# A minibinder against a helical face of PhoU

The target was PhoU, a bacterial accessory protein of the phosphate-specific transport system. Its binding site was a helical surface with a hydrophobic middle, rich in methionine, and several positively charged side chains around the edge.

Target sequence: MDKMTFENHYMKQFDEELEEIRTRLMEMGGKVEQQLQNAIRAIGEADSQLAEEVIKQEQLVDNMEVDIDEACILIIARRQPAASDLRLVMMVTKAVNDLERIGDEAKKIANHALILADESGSSEGYTEVRHLGQSVVSMLSNALDAFARFDVDAAMRTIEEDKQIDQEYKTALRELATYMMEDPRSISRVMNILWVIRSLERIGDHAKNLCEQIVFVVKGKDIRHQ

The starting minibinder, 83 residues long: FSAAEEAQQKRNIDSFIARKRGEVEAVIAGGDVGDVKVMIEFLELAERTSATGKLNLSERNRQYQIMRIRELKQMAEDWVASQ

Predicted structure:
């Protein structure tokens, strides 16, 4: 086996390892997206069984994070990658962290769904959760699509969606304060919904972080060829 | 409003504020500055709602509620400033 064939096998195995961690990351992203959708649906449908499933399955998301982090550490230790490849591995570790935090926020939403499902009464606040929730799910889906393709233009458009999320969040807070002051007996429901919309706003922030990682990685590569 | 109605309004406000104080203290105990800032913003919105005069309160009790909400907001702001 000549020197060139040996070097090609080494580079091919490294490329396969990078592709594997990217595949695992996208699988984790899909799971987290499904968890968020289910948490929001559990609120809207008062579905305690669905909420319990979300809570249970967060352990799977945690395990995915650990496994991907370990794979990233091993790649760095075994391959000592150059700056551009190291940037890709570091992007994966940061994206995994943001996805785990999104999964944790979806679990918090599901816990509030359990509390809200046990309460009878008014539907005040649920329209606000559904509206903000739909916007945040769309933003996360767009961020994951942009991440899968390394699409900087899509990532930048998705970052701009955060402005609409912020506006919808502030409107929801205002409506919740009004509901609470008009009927103080609703304070428990309003507070649970407050923390749901807070979790949704945090998920938007994490989706924005995912997109910012894409921009950082691509601009780093472009800087080298300018 | 009668004197009895005013006294009942004040008791209802006291009960609401006591529960809200507990919630503010719990958020502070959680230690997340961002969550405490969300509570401050929410208390500001509650204060503005009270100031509209649209709630079914006497003027005296409306001012009392505004004062009590401001006290809770100040407690949370003091904690944030100390971080």
């Amino acid at each position: 086996m000549d020197k060139m064939t040996f070097e090609n096998h080494y580079m091919k195995q490294f490329d396969e390892e990078l592709e594997e961690i990217r595949t695992r990351l996208m699988e984790m992203g899909g799971k987290v997206e499904q968890q968020l959708q289910n948490a929001i649906r559990a609120i809207g449908e008062a579905d305690s069984q669905l909420a319990e499933e979300v809570i249970k399955q967060e352990q799977l998301v945690d395990n995915m994070e650990v496994d991907i982090d370990e794979a990233c550490i091993l790649i760095i230790a075994r391959r000592q990658p150059a700056a551009s490849d190291l940037r890709l591995v570091m992007m994966v570790t940061k994206a995994v962290n943001d996805l785990e935090r999104i999964g944790d926020e979806a679990k918090k939403i599901a816990n509030h769904a359990l509390i809200l499902a046990d309460e009878s009464g008014s539907s005040e606040g649920y329209t606000e959760v559904r509206h903000l929730g739909q916007s945040v799910v769309s933003m996360l889906s767009n961020a994951l699509d942009a991440f899968a393709r390394f699409d900087v233009d899509a990532a930048m458009r998705t970052i701009e969606e955060d402005k609409q999320i912020d506006q919808e969040y502030k409107t929801a807070l205002r409506e919740l304060a009004t509901y609470m002051m008009e009927d103080p007996r609703s304070i428990s429901r309003v507070m649970n919904i407050l923390w749901v919309i807070r979790s949704l706003e945090r998920i938007g922030d994490h989706a924005k972080n995912l997109c910012e990682q894409i921009v950082f990685v691509v601009k780093g590569k472009d800087i080298r060829h300018q | 409003f009668s004197a009895a109605e005013e006294a009942q309004q004040k008791r209802n406000i006291d009960s609401f504020i006591a529960r809200k104080r507990g919630e503010v203290e719990a958020v502070i105990a959680g230690g997340d500055v961002g969550d405490v800032k969300v509570m401050i913003e929410f208390l500001e919105l509650a204060e503005r709602t009270s100031a509209t005069g649209k709630l079914n309160l006497s003027e005296r009790n409306r001012q009392y509620q505004i004062m009590r909400i401001r006290e809770l907001k100040q407690m949370a702001e003091d904690w944030v400033a100390s971080q």

In that design, binder helix 2 ran across the site from target W195 to M181, helix 1 lay against target I187 and its neighbours, and a loop and helix 3 also reached M181. Each variant was built on the running best and compared with it. Every structure here, and every gain, loss or lack of change, was estimated by computation rather than measured.

## Around target M181 and I187

We begin in the loop after binder helix 2, where L55 rested against target M181 and E182. The substitution L55T was predicted to weaken binding. Threonine only grazed M181 and no longer reached E182, probably because it is shorter and more polar than leucine.

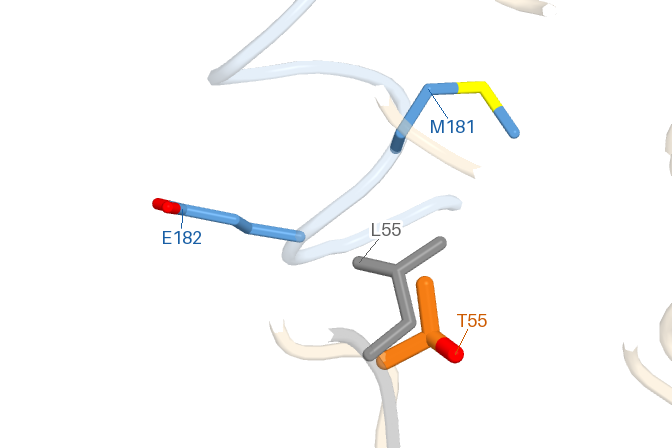
Binder L55T beside target M181 and E182, with the old side chain in gray, the new one in orange and target residues in blue. Throughout, dashed lines are the polar contacts of just the one model drawn; the discussion ignores those that don't recur across predictions.

Next came R19H, on binder helix 1, where the arginine lay against target I187. This variant ranked far worse than the start, and it could not be placed reliably on the target. Arginine has a long hydrocarbon stem that can cover a hydrophobic neighbour, and the compact histidine ring may have been a poor substitute.

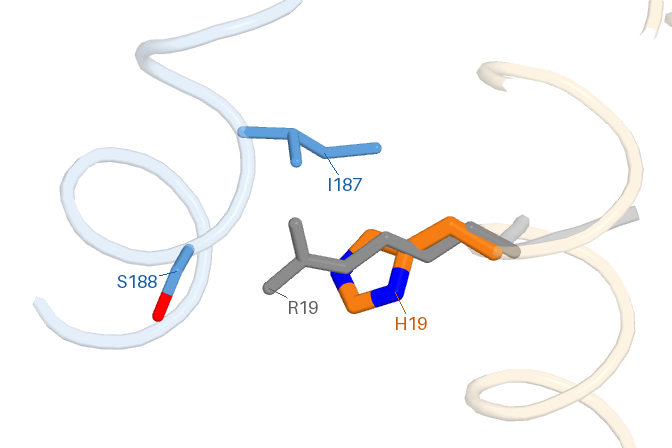
Binder R19H, shown with target I187 and S188.

## Along binder helix 2

F42S changed the binder residue in the middle of the interface, whose ring touched target L176, A177, M180, V190, M191 and L194. The substitution was expected to reduce affinity sharply. No dependable bound arrangement emerged. A small, polar serine would presumably leave that hydrophobic patch unfilled, which suggested that the phenylalanine was an anchor.

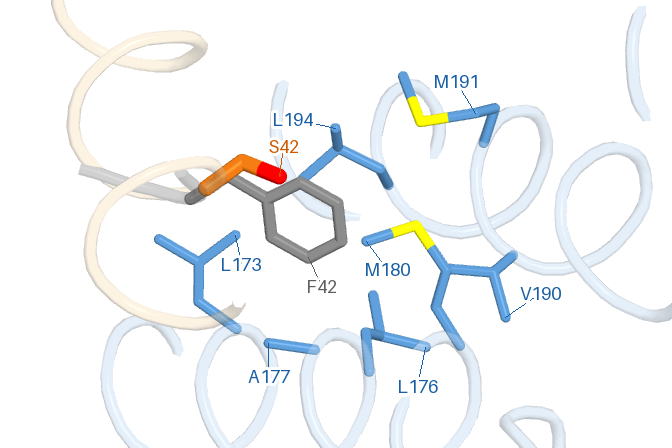
Binder F42S, laid onto the earlier design's pose, among target L173, L176, A177, M180, V190, M191 and L194.

Next door, binder E41 formed a salt bridge with target K170 and leaned on L173. E41I came out far behind in the prediction, again with its placement uncertain. Isoleucine removes the charge, but it also branches close to the backbone, and that shape may have fitted poorly at this point in the helix.

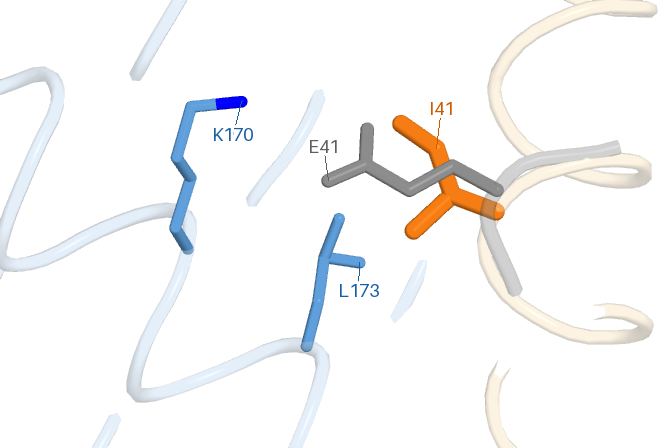
Binder E41I, laid onto the earlier design's pose, with target K170 and L173.

The following variant combined E47I and R48E, at two binder positions that had no lasting contact with the target. Together they were predicted to strengthen binding greatly, and both were carried forward in the new running best. E48 formed a salt bridge with target R174, I47 still made no stable contact, and binder I69 on helix 3 now touched target M181. Replacing a like charge near R174 with an opposite one was a plausible explanation, although this variant could not separate the two substitutions.

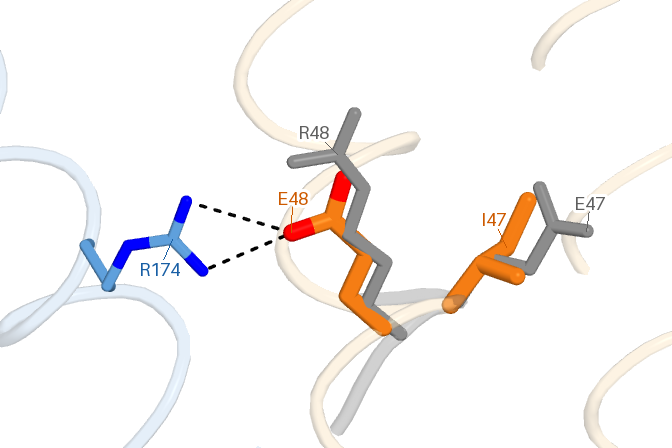
Binder R48E and E47I, shown with target R174.

## The methionine patch and nearby R174

On binder helix 1, F16 sat against target M180, M181, P184 and I187. F16Y, which adds just a hydroxyl, ranked far worse than the running best. The tyrosine touched the same residues, so the contacts did not explain the drop. Possibly the hydroxyl was costly to bury in such nonpolar surroundings.

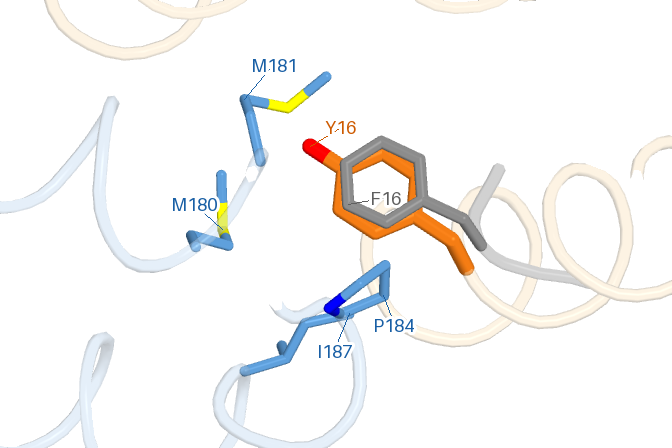
Binder F16Y against target M180, M181, P184 and I187.

E48K then reversed the charge of the binder glutamate paired with target R174. It was predicted to impair binding. The salt bridge disappeared, and lysine found no regular partner. Because I47 stayed in place, this comparison supported a contribution from the negative charge at position 48 itself.

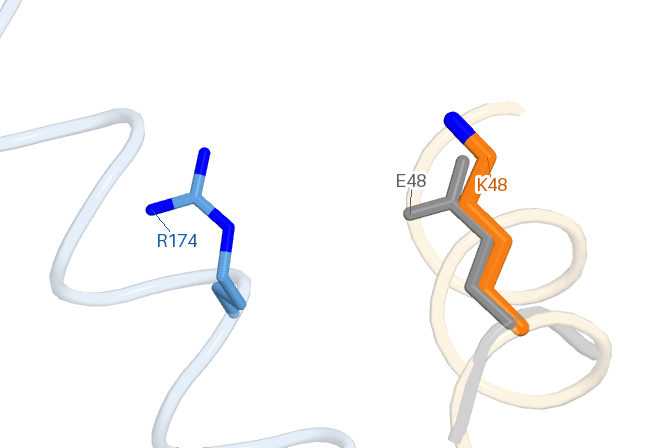
Binder E48K, shown with target R174.

Over on binder helix 3, Q65 touched target M181. With Q65L, the design fell far behind in the prediction. Leucine still touched M181, while binder K20 gained contact with target I187 and binder L55 lost contact with target E182. Those small shifts did not readily account for so large an effect, though glutamine's polar tip may have suited this spot.

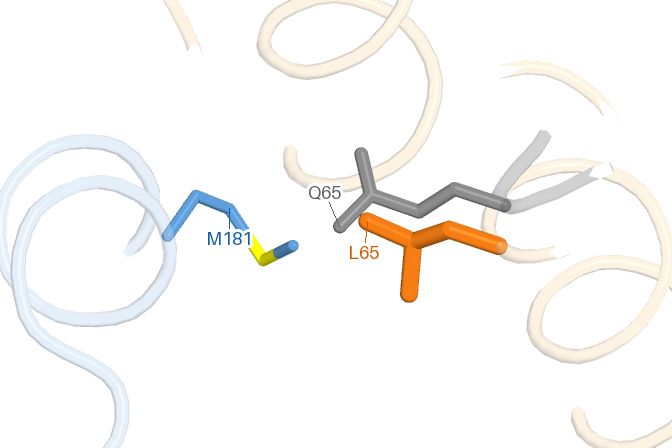
Binder Q65L beside target M181.

## The edge around target W195

V27A and E48N were tried together: on binder helix 1, V27 lay against target W195, while E48 paired with target R174. The pair was expected to reduce affinity substantially. Alanine still reached W195 and binder K20 picked up target I187, but asparagine made no persistent contact. The missing salt bridge and thinner coverage of the tryptophan could both have contributed.

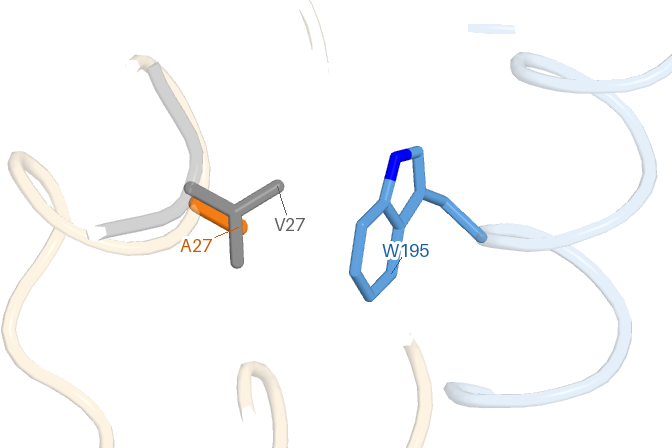
Binder V27A beside target W195.

Near the start of binder helix 2, D35 touched target W195 and formed salt bridges with R198 and R202. D35Q ranked worse. Glutamine kept the tryptophan contact, and binder V38 gained one, but both salt bridges went, as did the one from binder D32 to target R202. These arginines seemed to prefer a charged partner to a neutral amide.

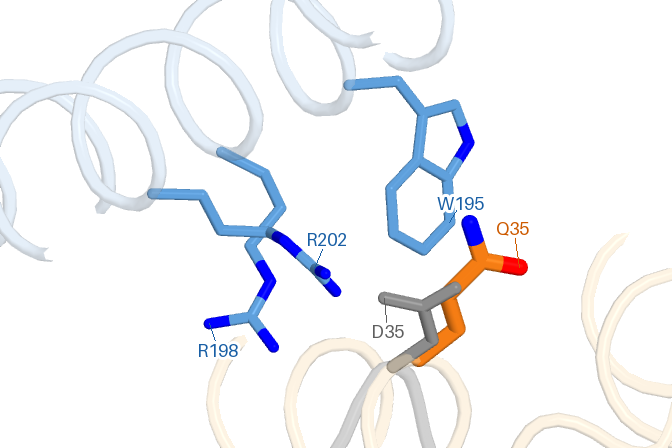
Binder D35Q with target W195, R198 and R202.

## Where binder helices 1 and 2 meet the target

A46L enlarged a small residue of binder helix 2 that sat against target M181. It was predicted to weaken binding considerably. Leucine reached target A177 and M180 as well as M181, but binder F42, L55 and I69 lost their contacts with target V190, E182 and M181, respectively. The extra bulk probably wedged the surfaces apart.

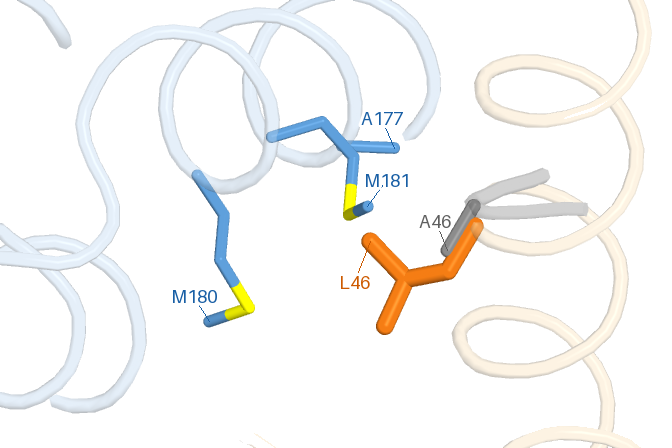
Binder A46L with target A177, M180 and M181.

Another variant paired R19L with L45W. Binder R19 had covered target I187, and binder L45 had rested on target L173 and R174. The combination came out far behind in the prediction, leaving no trustworthy model of the complex. Tryptophan may have been too bulky, or leucine too short to replace arginine, and neither could be singled out.

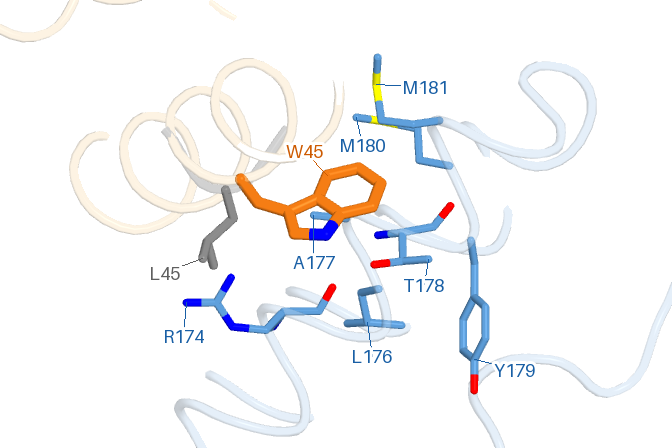
Binder L45W, laid onto the earlier design's pose, with target R174 and L176 through M181.

In the running best, K20 on binder helix 1 touched target M180. K20L was expected to enhance affinity, and it joined E47I and R48E in the new running best. Leucine contacted both M180 and I187. It likely covered these nonpolar side chains well without bringing a charge to the hydrophobic patch.

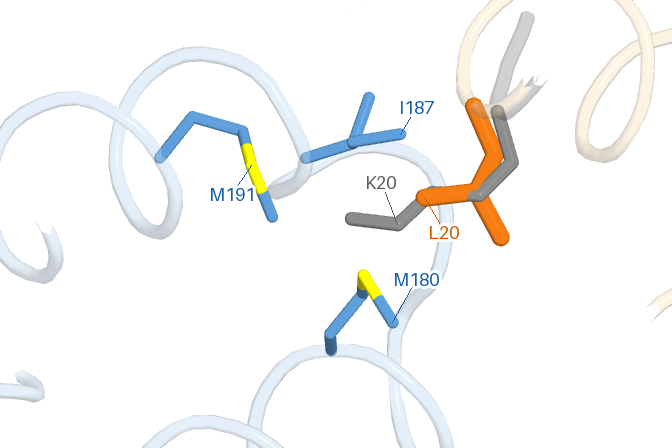
Binder K20L with target M180, I187 and M191.

On that background, A46F replaced the binder alanine against target M181 with an aromatic ring. It was predicted to impair binding severely. Phenylalanine touched target A177, M180 and M181, and binder R19 gained target P184 and R185. However, binder L20 lost both its contacts, and binder D32 lost its salt bridge to target R202. As with leucine at position 46, a larger side chain appeared to disturb the fit elsewhere.

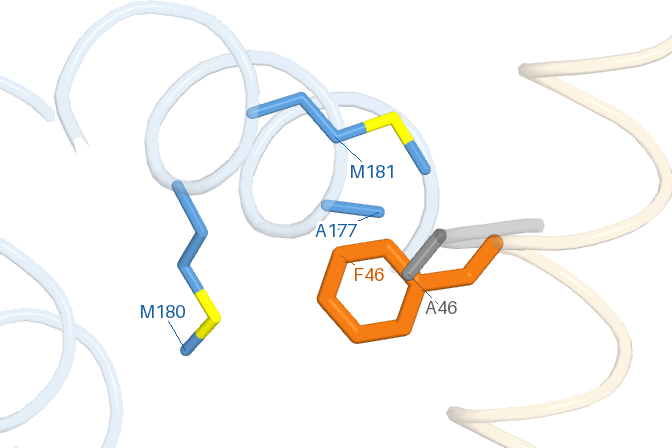
Binder A46F with target A177, M180 and M181.

## The edge at target K170

E41L changed the binder glutamate that paired with target K170 and touched L173. The variant ranked about the same as the running best and was not kept. Leucine retained the L173 contact without the salt bridge. The charge therefore looked dispensable, and isoleucine's earlier result more likely reflected its shape or weaker preference for helices, though the two were tested on different backgrounds.

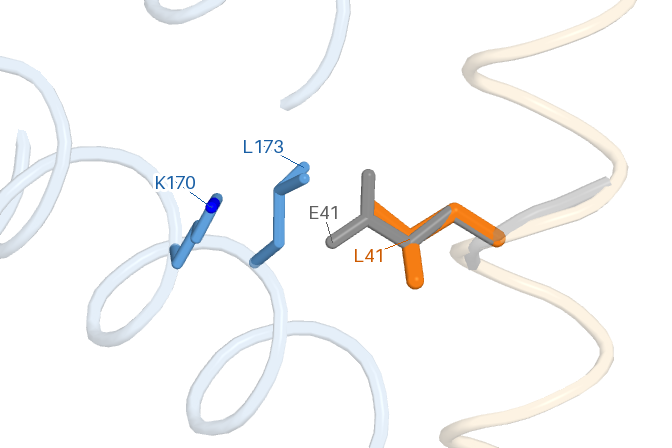
Binder E41L with target K170 and L173.

## The interface as a whole

The best design overall carried E47I, R48E and K20L. It ranked far better than the start, and its interface was modelled with confidence.

Final sequence: FSAAEEAQQKRNIDSFIARLRGEVEAVIAGGDVGDVKVMIEFLELAIETSATGKLNLSERNRQYQIMRIRELKQMAEDWVASQ

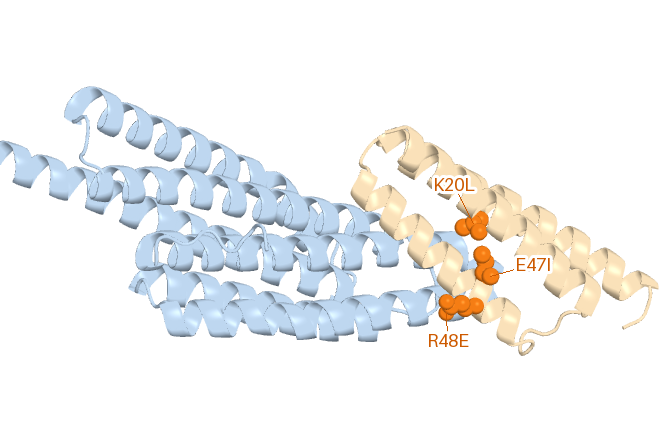
The final complex, with the target in pale blue, the binder in pale orange and side chains that differ from the start as orange spheres.

So what did this target want from a binder? In the middle, the predictions favored hydrophobic side chains that fitted closely: binder F42 in the patch around target M180 and M191, binder F16 and L20 against target M180 and I187, and binder L55 beside target M181. They also favored keeping the binder's small A46, long R19 and polar Q65.

At the edges, they favored acidic binder residues facing target arginines, with E48 opposite R174 and D35 opposite R198 and R202. Binder position 41 accepted either glutamate or leucine. The changes to avoid, by these predictions, were bulk at 46, a hydroxyl on the ring at 16, small polar residues at 42 or 55, histidine at 19, isoleucine at 41, leucine at 65, and loss of the negative charge at 35 or 48.